A lysine on an exposed loop marks this site on the bacterial glycine cleavage system H protein, with a valine beside it and acidic side chains nearby.

The target sequence is: MPELDSYRFTRTHEWVCPQGQGEALVGISDHAQSQLGDVIFLELPTVGAHLKAGDRLGAIESVKAASDLYSPASGEVAEVNPALTATPELVNQDPYQTGWLFRLKLEGDLPAGLMDAAAYDSYAQSDPH

The binder is an antibody Fv that starts as: VH: QVQLVQSGAEVKKPGASVKVSCKAFGYTFTNNVLHWVRQAPGQGLEWVGWIHLNRDLTNYAQKFQGRVTMTRDTSISTAYMELSRLRSDDTAVYYCARILKIFPYGSAESYWGQGTMVTVSS VL: DIQMTQSPSSVSASVGDRVTIACRASQSISNNLNWYQQRPGKAPQLLIYAASNLFSGVPSRFSGSGSGTDFTLTINSLQPEDFATYYCQQDKSNPITFGGGTKLEIK

In silico complex, binder last:
């Protein structure tokens, strides 16, 4: 498990992790990937798309579950993870590192309401049913 | 209430094809996949494949590759499974099934059609 | 593919008995395991999802346990309507796979 101190989480289980130089990576939490099961379909944003925090950016699906994905931050999509075309299971196997979904060029500060890793862990555990 | 209603029983000769329909009533004919599962008489459940109801995606069990085609017509909330070059060991009840949880907030859903008996006899 | 092995293949029991059915996965599936009941001539019906969660409308005498590779369905105080065939099914990975079934018969 990587160090999650710089990760921030949404209530819909996306994370954002600043990378310096005004950019951040976005993915889904380990809790989310475990609840979904192995990925069979990903809809990710187009490079150059402009997202506002909370916008629906796409979807992720397994054989038994579906979820819309929402942007944790505002910015322009700089890159979509090229590994996921051939190896979408990285989302399941390594959700915080090689399983990142896309990279944002951030527009302003991260939203104030995002959870740190400890708060998110408490939130995720309180929503099991 | 959500229901999946399948077409009626079929009797076919070896080498023919069969096309089974599965019509959805209620809210569920969008998002994610519809599974097809068969059960030979006195036997267990065998997965045939799935079709994604919103995407241009299908996935078939290896043993059915090249013989099965799954399609859908969303305008009438209906999915189809066609099995060609039928053999006597294709005799089974064929089910369509929708198993889905809308993550993170939805409850589990499980809907099965009533089954379609396909009999292949020489 | 993940193989699911059920045991026993059949069980004879009386009304009021406690029955336990086992299911083993060929690799870890975490809690991604469902249990179905199938009465003769009917489609399977979901009893338990995510290894231990009781599906809506299912009587509390049914319970599920286990994680990883070893799972159990338990029926406490067997009722006449419980004589059926039971299947486990994993939904961790594509393709989904079923156990071979356990037929529960009246003694």
């Amino acid at each position: 498990m990587p160090e999650l101190d710089s990760y921030r989480f949404t209530r819909t289980h996306e994370w954002v992790c600043p990378q310096g130089q005004g950019e951040a990576l976005v993915g889904i939490s380990d809790h989310a990937q475990s609840q979904l099961g192995d990925v069979i379909f990903l809809e990710l944003p187009t490079v150059g798309a402009h997202l506002k925090a909370g916008d629906r950016l796409g979807a992720i699906e397994s054989v038994k579950a579906a979820s819309d994905l929402y942007s944790p931050a505002s910015g322009e999509v700089a890159e979509v993870n090229p590994a996921l075309t051939a190896t979408p299971e990285l989302v399941n196997q390594d959700p915080y590192q090689t399983g990142w979904l896309f990279r944002l060029k951030l527009e302003g500060d991260l939203p104030a309401g995002l959870m740190d890793a400890a708060a998110y862990d408490s939130y995720a555990q309180s929503d099991p049913h | 209430q959500v229901q999946l209603v399948q077409s009626g029983a079929e009797v076919k000769k070896p080498g023919a094809s069969v096309k089974v329909s599965c019509k959805a009533f209620g809210y569920t004919f969008t998002n994610n996949v519809l599974h097809w599962v068969r059960q030979a008489p006195g036997q267990g459940l065998e997965w045939v494949g799935w079709i994604h109801l919103n995407r241009d995606l299908t996935n078939y069990a290896q043993k059915f590759q090249g013989r099965v085609t799954m399609t859908r017509d969303t305008s009438i909330s209906t999915a189809y499974m066609e099995l060609s070059r039928l053999r006597s060991d294709d005799t089974a009840v064929y089910y369509c099934a929708r198993i889905l949880k809308i993550f993170p907030y939805g409850s589990a859903e499980s809907y099965w059609g009533q089954g379609t008996m396909v009999t292949v006899s020489s | 593919d993940i193989q699911m092995t059920q045991s026993p293949s059949s069980v004879s029991a009386s009304v009021g008995d406690r029955v336990t059915i086992a299911c083993r996965a060929s690799q870890s599936i975490s809690n991604n395991l469902n249990w179905y009941q199938q009465r003769p001539g009917k489609a399977p019906q979901l009893l338990i999802y995510a290894a231990s969660n009781l599906f809506s409308g299912v009587p509390s005498r049914f319970s599920g346990s286990g994680s990883g590779t070893d799972f159990t369905l338990t029926i406490n105080s067997l009722q006449p309507e419980d004589f059926a065939t039971y299947y486990c099914q994993q939904d961790k990975s594509n393709p989904i796979t079923f156990g071979g079934g356990t037929k529960l018969e009246i003694k």

All structures and outcomes here are predictions from a model, and none has been checked by experiment. Numbering is sequential along each chain, and antibody residues are labelled heavy-chain or light-chain.

The lysine, target K64, initially forms a salt bridge with light-chain D91, while heavy-chain W50 rests against target I40 and V63. Each candidate is made from, and compared with, the parent sequence, meaning the best design so far.

What happens with heavy-chain W50M+F103Y and light-chain S93F+N94W? Predicted binding is greatly reduced. In the parent sequence, heavy-chain W50 and F103 both pack against the target, the latter among H13, A32, Q35, L36 and S67. Light-chain S93 hydrogen-bonds to target D38, and light-chain N94 touches target V63. The candidate yields no reliable bound structure, so the loss cannot be traced to any one edit.

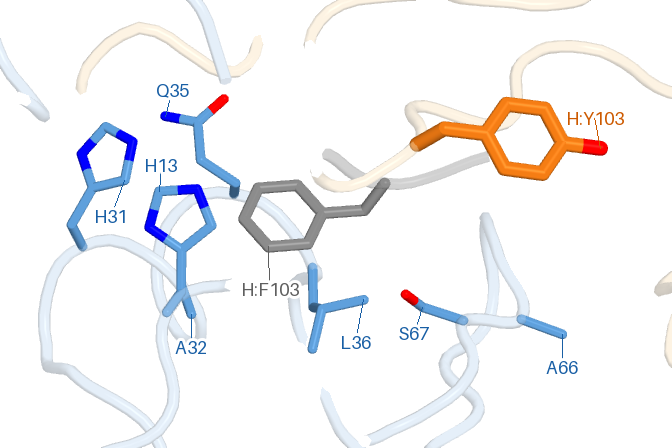
Heavy-chain F103Y, with the old side chain in gray, the new one in orange, and target residues including H13, Q35 and L36 in blue. Only one of the repeated predictions is pictured each time, with dashes for its possible hydrogen bonds; the discussion ignores those that don't recur across predictions.

How does heavy-chain R55W, in CDR-H2, compare? Predicted binding is essentially unchanged, and the parent sequence stays. Tryptophan preserves the packing against target F41 but gives up arginine's salt bridges to target E43 and E61. Those charge pairs may be dispensable here, or small rearrangements around target V63 and K64 may offset their loss.

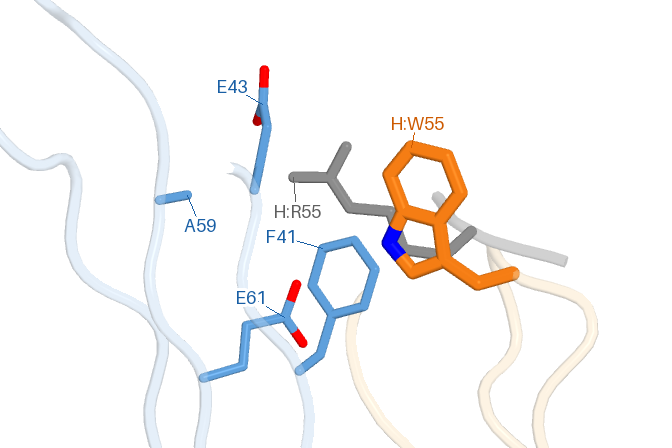
Heavy-chain R55W beside target F41, E43 and E61.

What about heavy-chain N32P+I102L with light-chain N32S? This candidate scores above the parent sequence and replaces it. In CDR-H3, heavy-chain I102 only grazes target A66, whereas leucine lies against target K64 and shares a backbone hydrogen bond with it. The proline in CDR-H1 loses asparagine's hydrogen bonds to target E61, S62 and A65, while the serine in CDR-L1 keeps the bond to target K64. A closer fit around the lysine may explain the gain, but the whole pose shifts and no edit is isolated.

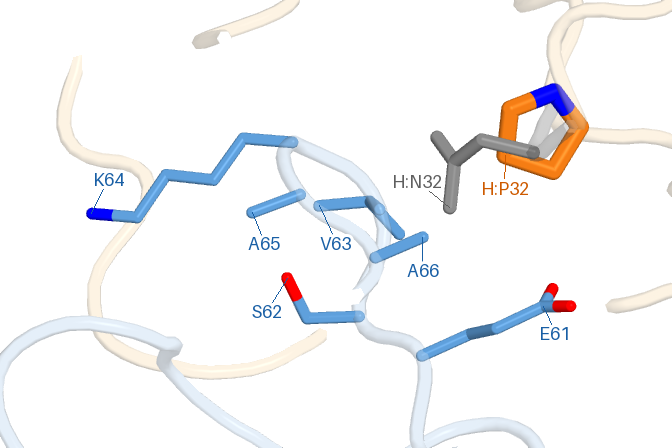
Heavy-chain N32P alongside the target segment from E61 to A66.

What if light-chain S32N restores that asparagine alone? The calculation strongly disfavors it. Asparagine keeps the hydrogen bond to target K64 and adds another to the backbone of target S34, so the local contacts do not explain the drop. Farther away, the backbone bond to target K64 passes from heavy-chain L102 to heavy-chain K101, suggesting that the effect depends on how the other loops settle.

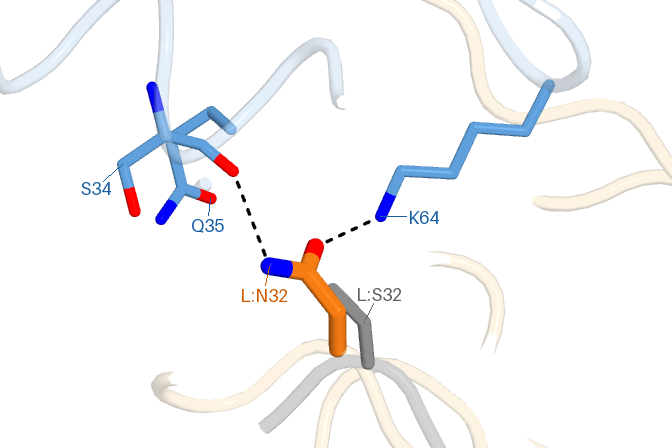
Light-chain S32N with target S34, Q35 and K64.

Where do heavy-chain W50F+Y105G and light-chain D91Q+N94D lead? They score far below the parent sequence, with no dependable pose. Phenylalanine offers target I40 and V63 a smaller ring, and neutral glutamine cannot sustain the salt bridge to target K64. The other edits replace a tyrosine that brushes target H129 and an asparagine whose backbone bonds to target D38. Their individual effects cannot be separated.

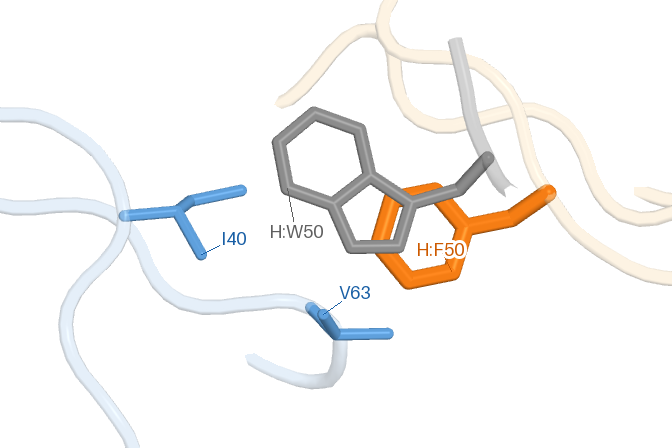
Heavy-chain W50F next to target I40 and V63.

How does heavy-chain L102W fare? Predicted binding is sharply reduced. Tryptophan settles against target A66, abandoning both leucine's packing on target K64 and its backbone hydrogen bond there. The bulky ring probably cannot occupy leucine's place beside the lysine. A side-chain edit can thus cost a bond made entirely by backbone atoms.

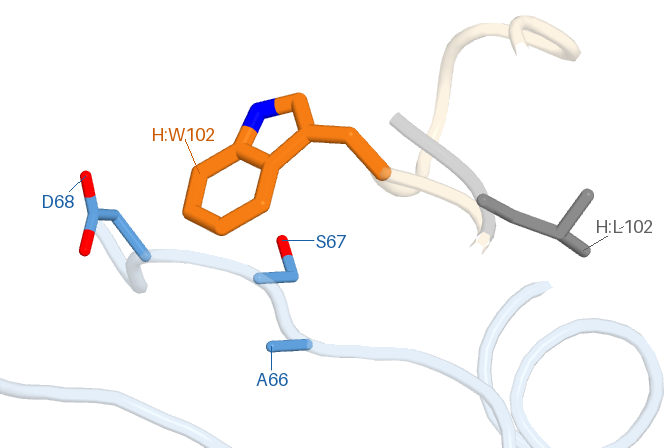
Heavy-chain L102W near target A66, S67 and D68, with the old binder laid onto the new pose.

And if heavy-chain L102W comes with light-chain S32T+S93T+N94L? The combination is also heavily disfavored, and the model cannot place it with confidence. The light-chain edits alter residues that hydrogen-bond to target K64 and D38. Threonine retains serine's hydroxyl but adds a methyl branch that needs room. Since the tryptophan is already costly alone, this result says little about its companions.

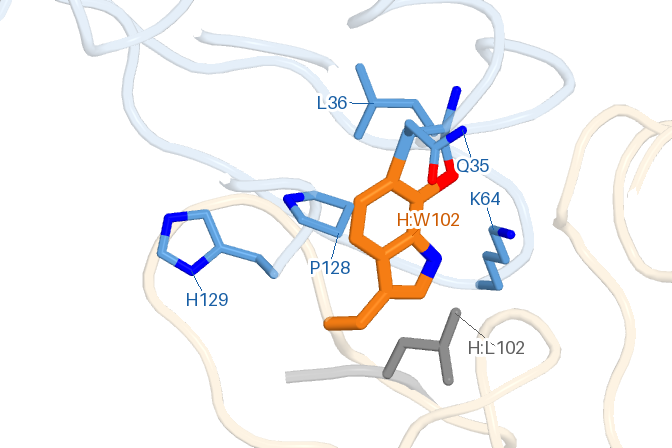
Heavy-chain L102W with target Q35, L36, K64 and H129.

What does light-chain S30Y do in CDR-L1? Predicted binding is improved, and the edit joins the parent sequence. Serine hardly reaches target S34, whereas tyrosine packs against this helical residue. Light-chain K92 also gains a salt bridge to target D38. The larger side chain appears to extend the interface onto surface that serine leaves unused.

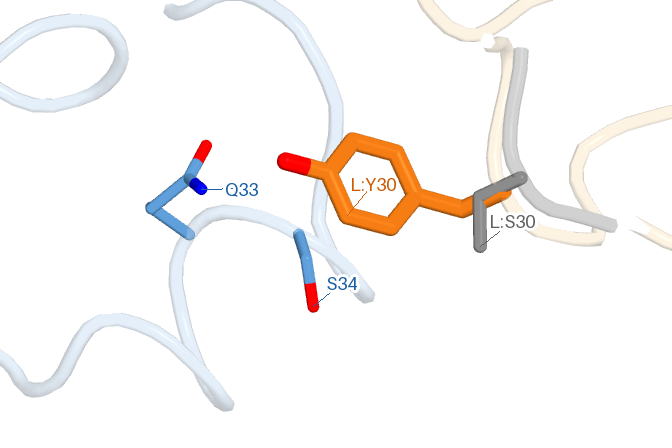
Light-chain S30Y beside target Q33 and S34.

What follows from heavy-chain N31Y+V33A+L102I with light-chain S32F? The candidate scores far below the parent sequence and has no trustworthy bound structure. Heavy-chain N31 has little contact to lose, but alanine shortens a side chain that touches target V63. Isoleucine changes the branching beside target K64, and phenylalanine lacks serine's hydroxyl for bonding to that lysine. Any of these could contribute.

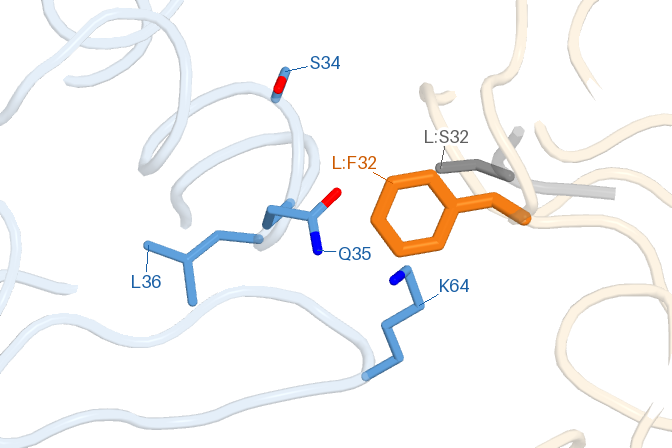
Light-chain S32F among target S34, Q35, L36 and K64.

How do heavy-chain P32N+Y105D and light-chain S32N+N94T fare together? The calculation favors them, and all are carried forward. Where proline makes no lasting contact, heavy-chain N32 hydrogen-bonds to target E61 and the backbone of target S62. Light-chain N32 keeps the bond to target K64 and adds the backbone of target S34, while light-chain Y30 and N31 gain bonds to target Q33 and Q35, respectively. Heavy-chain D105 only skims target H129, where tyrosine packs, and light-chain T94 trades a backbone bond to target D38 for a faint touch on target V63.

The broader polar network may account for the gain, though no edit can claim it alone. Light-chain S32N, strongly disfavored by itself earlier, here belongs to an improved candidate with different neighbors.

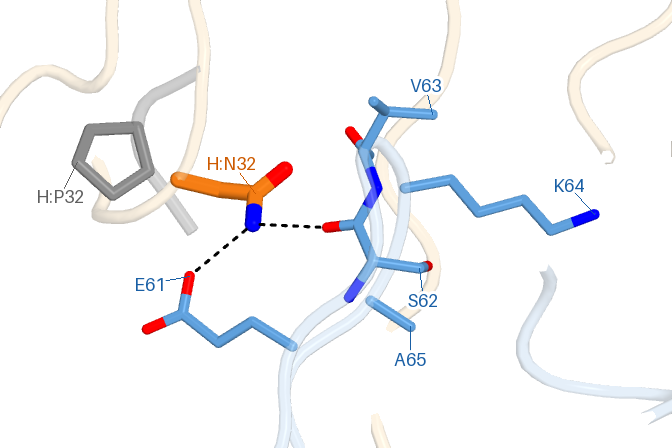
Heavy-chain P32N with the target segment from E61 to A65.

What is the effect of heavy-chain W50V in CDR-H2? Predicted binding is greatly reduced. Tryptophan spans target I40 and V63, but valine makes no persistent contact, and heavy-chain N32 also loses its bond to target S62. Being hydrophobic is apparently not enough at this position without the reach to cover the patch.

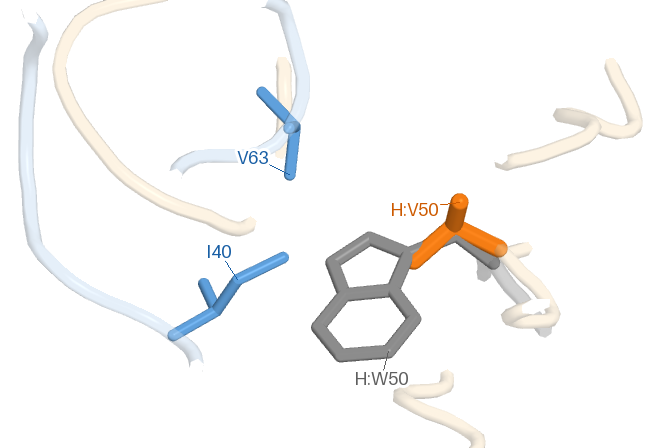
Heavy-chain W50V opposite target I40 and V63.

What comes of heavy-chain V33N+R55T+L100P with light-chain D91E? This set is strongly disfavored, and no convincing pose emerges. Asparagine puts a polar group where valine meets target V63, and threonine lacks arginine's reach toward target F41 and E61. Proline constrains CDR-H3 at a position of slight contact, while glutamate lengthens the charged partner of target K64. Which change matters most is unresolved.

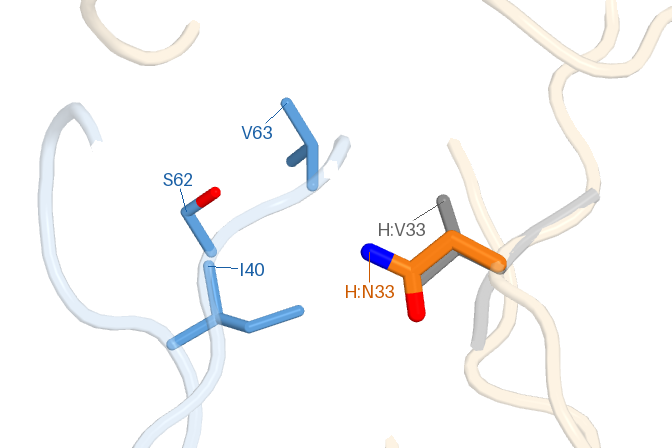
Heavy-chain V33N near target I40, S62 and V63, with the candidate laid onto the earlier design's pose.

Where does heavy-chain K101Q, in CDR-H3, land? It scores about level with the parent sequence and is not kept. Lysine's packing against target K64 and A65 gives way to a hydrogen bond from glutamine to the backbone of target K64. The exchange looks even, which suggests that this position does not need a positive charge.

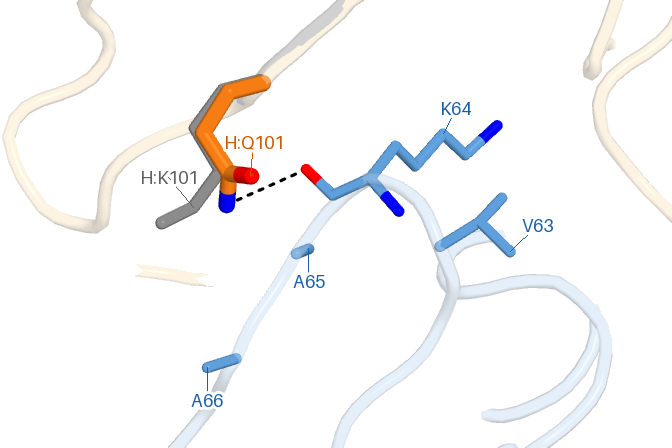
Heavy-chain K101Q alongside target V63, K64, A65 and A66.

What happens with light-chain D91L in CDR-L3? Predicted binding is reduced. Leucine still lies against target K64 and also reaches target V63, and heavy-chain L100 gains packing on the lysine, but the salt bridge is gone. The added nonpolar contact seems not to repay the loss of a countercharge for the lysine's amino group.

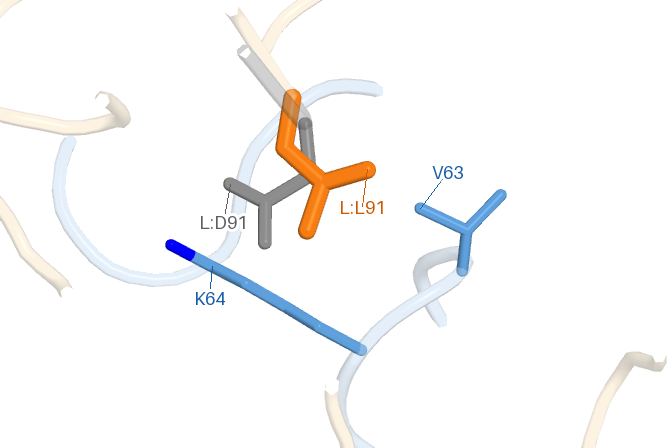
Light-chain D91L beside target V63 and K64.

How about heavy-chain V33D+H52R with light-chain K92V? The candidate falls far below the parent sequence in the calculation, and its placement is uncertain. Aspartate brings a charge to a position that packs against target V63, arginine replaces a histidine bonded to target E61, and valine cannot form lysine's salt bridge to target D38. Each is a plausible cost, but none is tested alone.

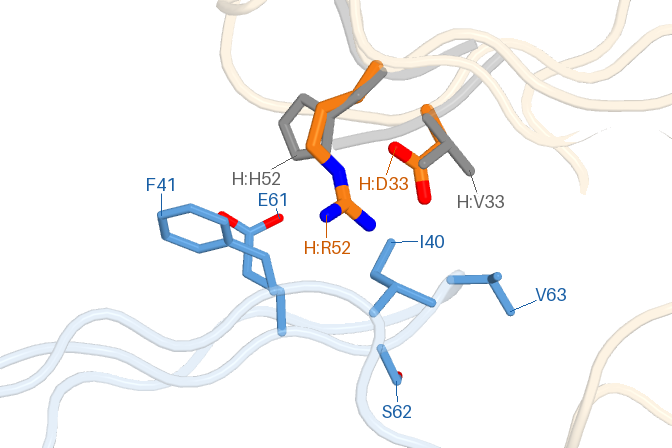
Heavy-chain V33D+H52R near target F41, E61 and V63, with the candidate laid onto the earlier design's pose.

What do heavy-chain N32L+W50L and light-chain N32D produce? Predicted binding is reduced, so the parent sequence stands. Light-chain D32 forms a salt bridge with target K64 but loses the bond to target S34. Heavy-chain L32 gives up the bonds to target E61 and S62, and heavy-chain L50 leaves target I40 and scarcely meets target V63. These losses probably outweigh whatever the new charge pair offers.

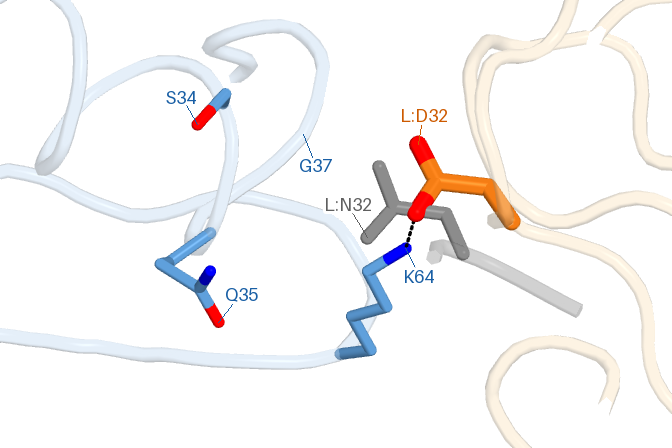
Light-chain N32D with target S34, Q35, G37 and K64.

The best design overall is the candidate made by heavy-chain P32N+Y105D and light-chain S32N+N94T. With both asparagines restored, it differs from the start by heavy-chain I102L+Y105D and light-chain S30Y+N94T. Its predicted binding is greatly improved over the start, and its interface is modelled with confidence.

Its sequence is: VH: QVQLVQSGAEVKKPGASVKVSCKAFGYTFTNNVLHWVRQAPGQGLEWVGWIHLNRDLTNYAQKFQGRVTMTRDTSISTAYMELSRLRSDDTAVYYCARILKLFPDGSAESYWGQGTMVTVSS VL: DIQMTQSPSSVSASVGDRVTIACRASQSIYNNLNWYQQRPGKAPQLLIYAASNLFSGVPSRFSGSGSGTDFTLTINSLQPEDFATYYCQQDKSTPITFGGGTKLEIK

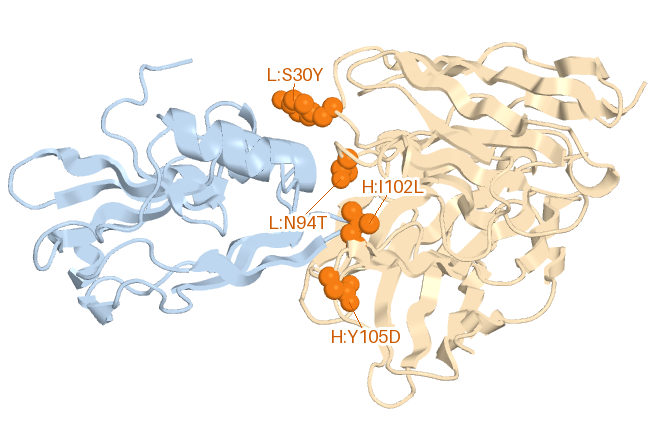
The whole final complex, with the target in pale blue, the binder in pale orange, and side chains that differ from the start as orange spheres.

The predictions favor a binder that surrounds target K64 and covers the hydrophobic patch at target I40 and V63. Single edits give the clearest support for a broad aromatic tryptophan at heavy-chain 50, a leucine at heavy-chain 102 to lie along the lysine, and an aspartate at light-chain 91 to meet its charge. They also favor a tyrosine at light-chain 30 to reach the helix at target Q33 and S34.

Around this core, the favored design meets target E61 with polar heavy-chain N32 and H52, target D38 with light-chain K92 and S93, and target V63 with nonpolar heavy-chain V33, although these positions are varied only in combinations. Light-chain 32 appears to suit a small hydrogen-bonding residue, with the choice depending on its neighbors. Heavy-chain 55 and 101 each tolerate an uncharged replacement that keeps contact with the target.

The calculation argues against shrinking heavy-chain 50 to an aliphatic side chain, putting a bulky ring at heavy-chain 102, or trading the charge at light-chain 91 for hydrophobic packing.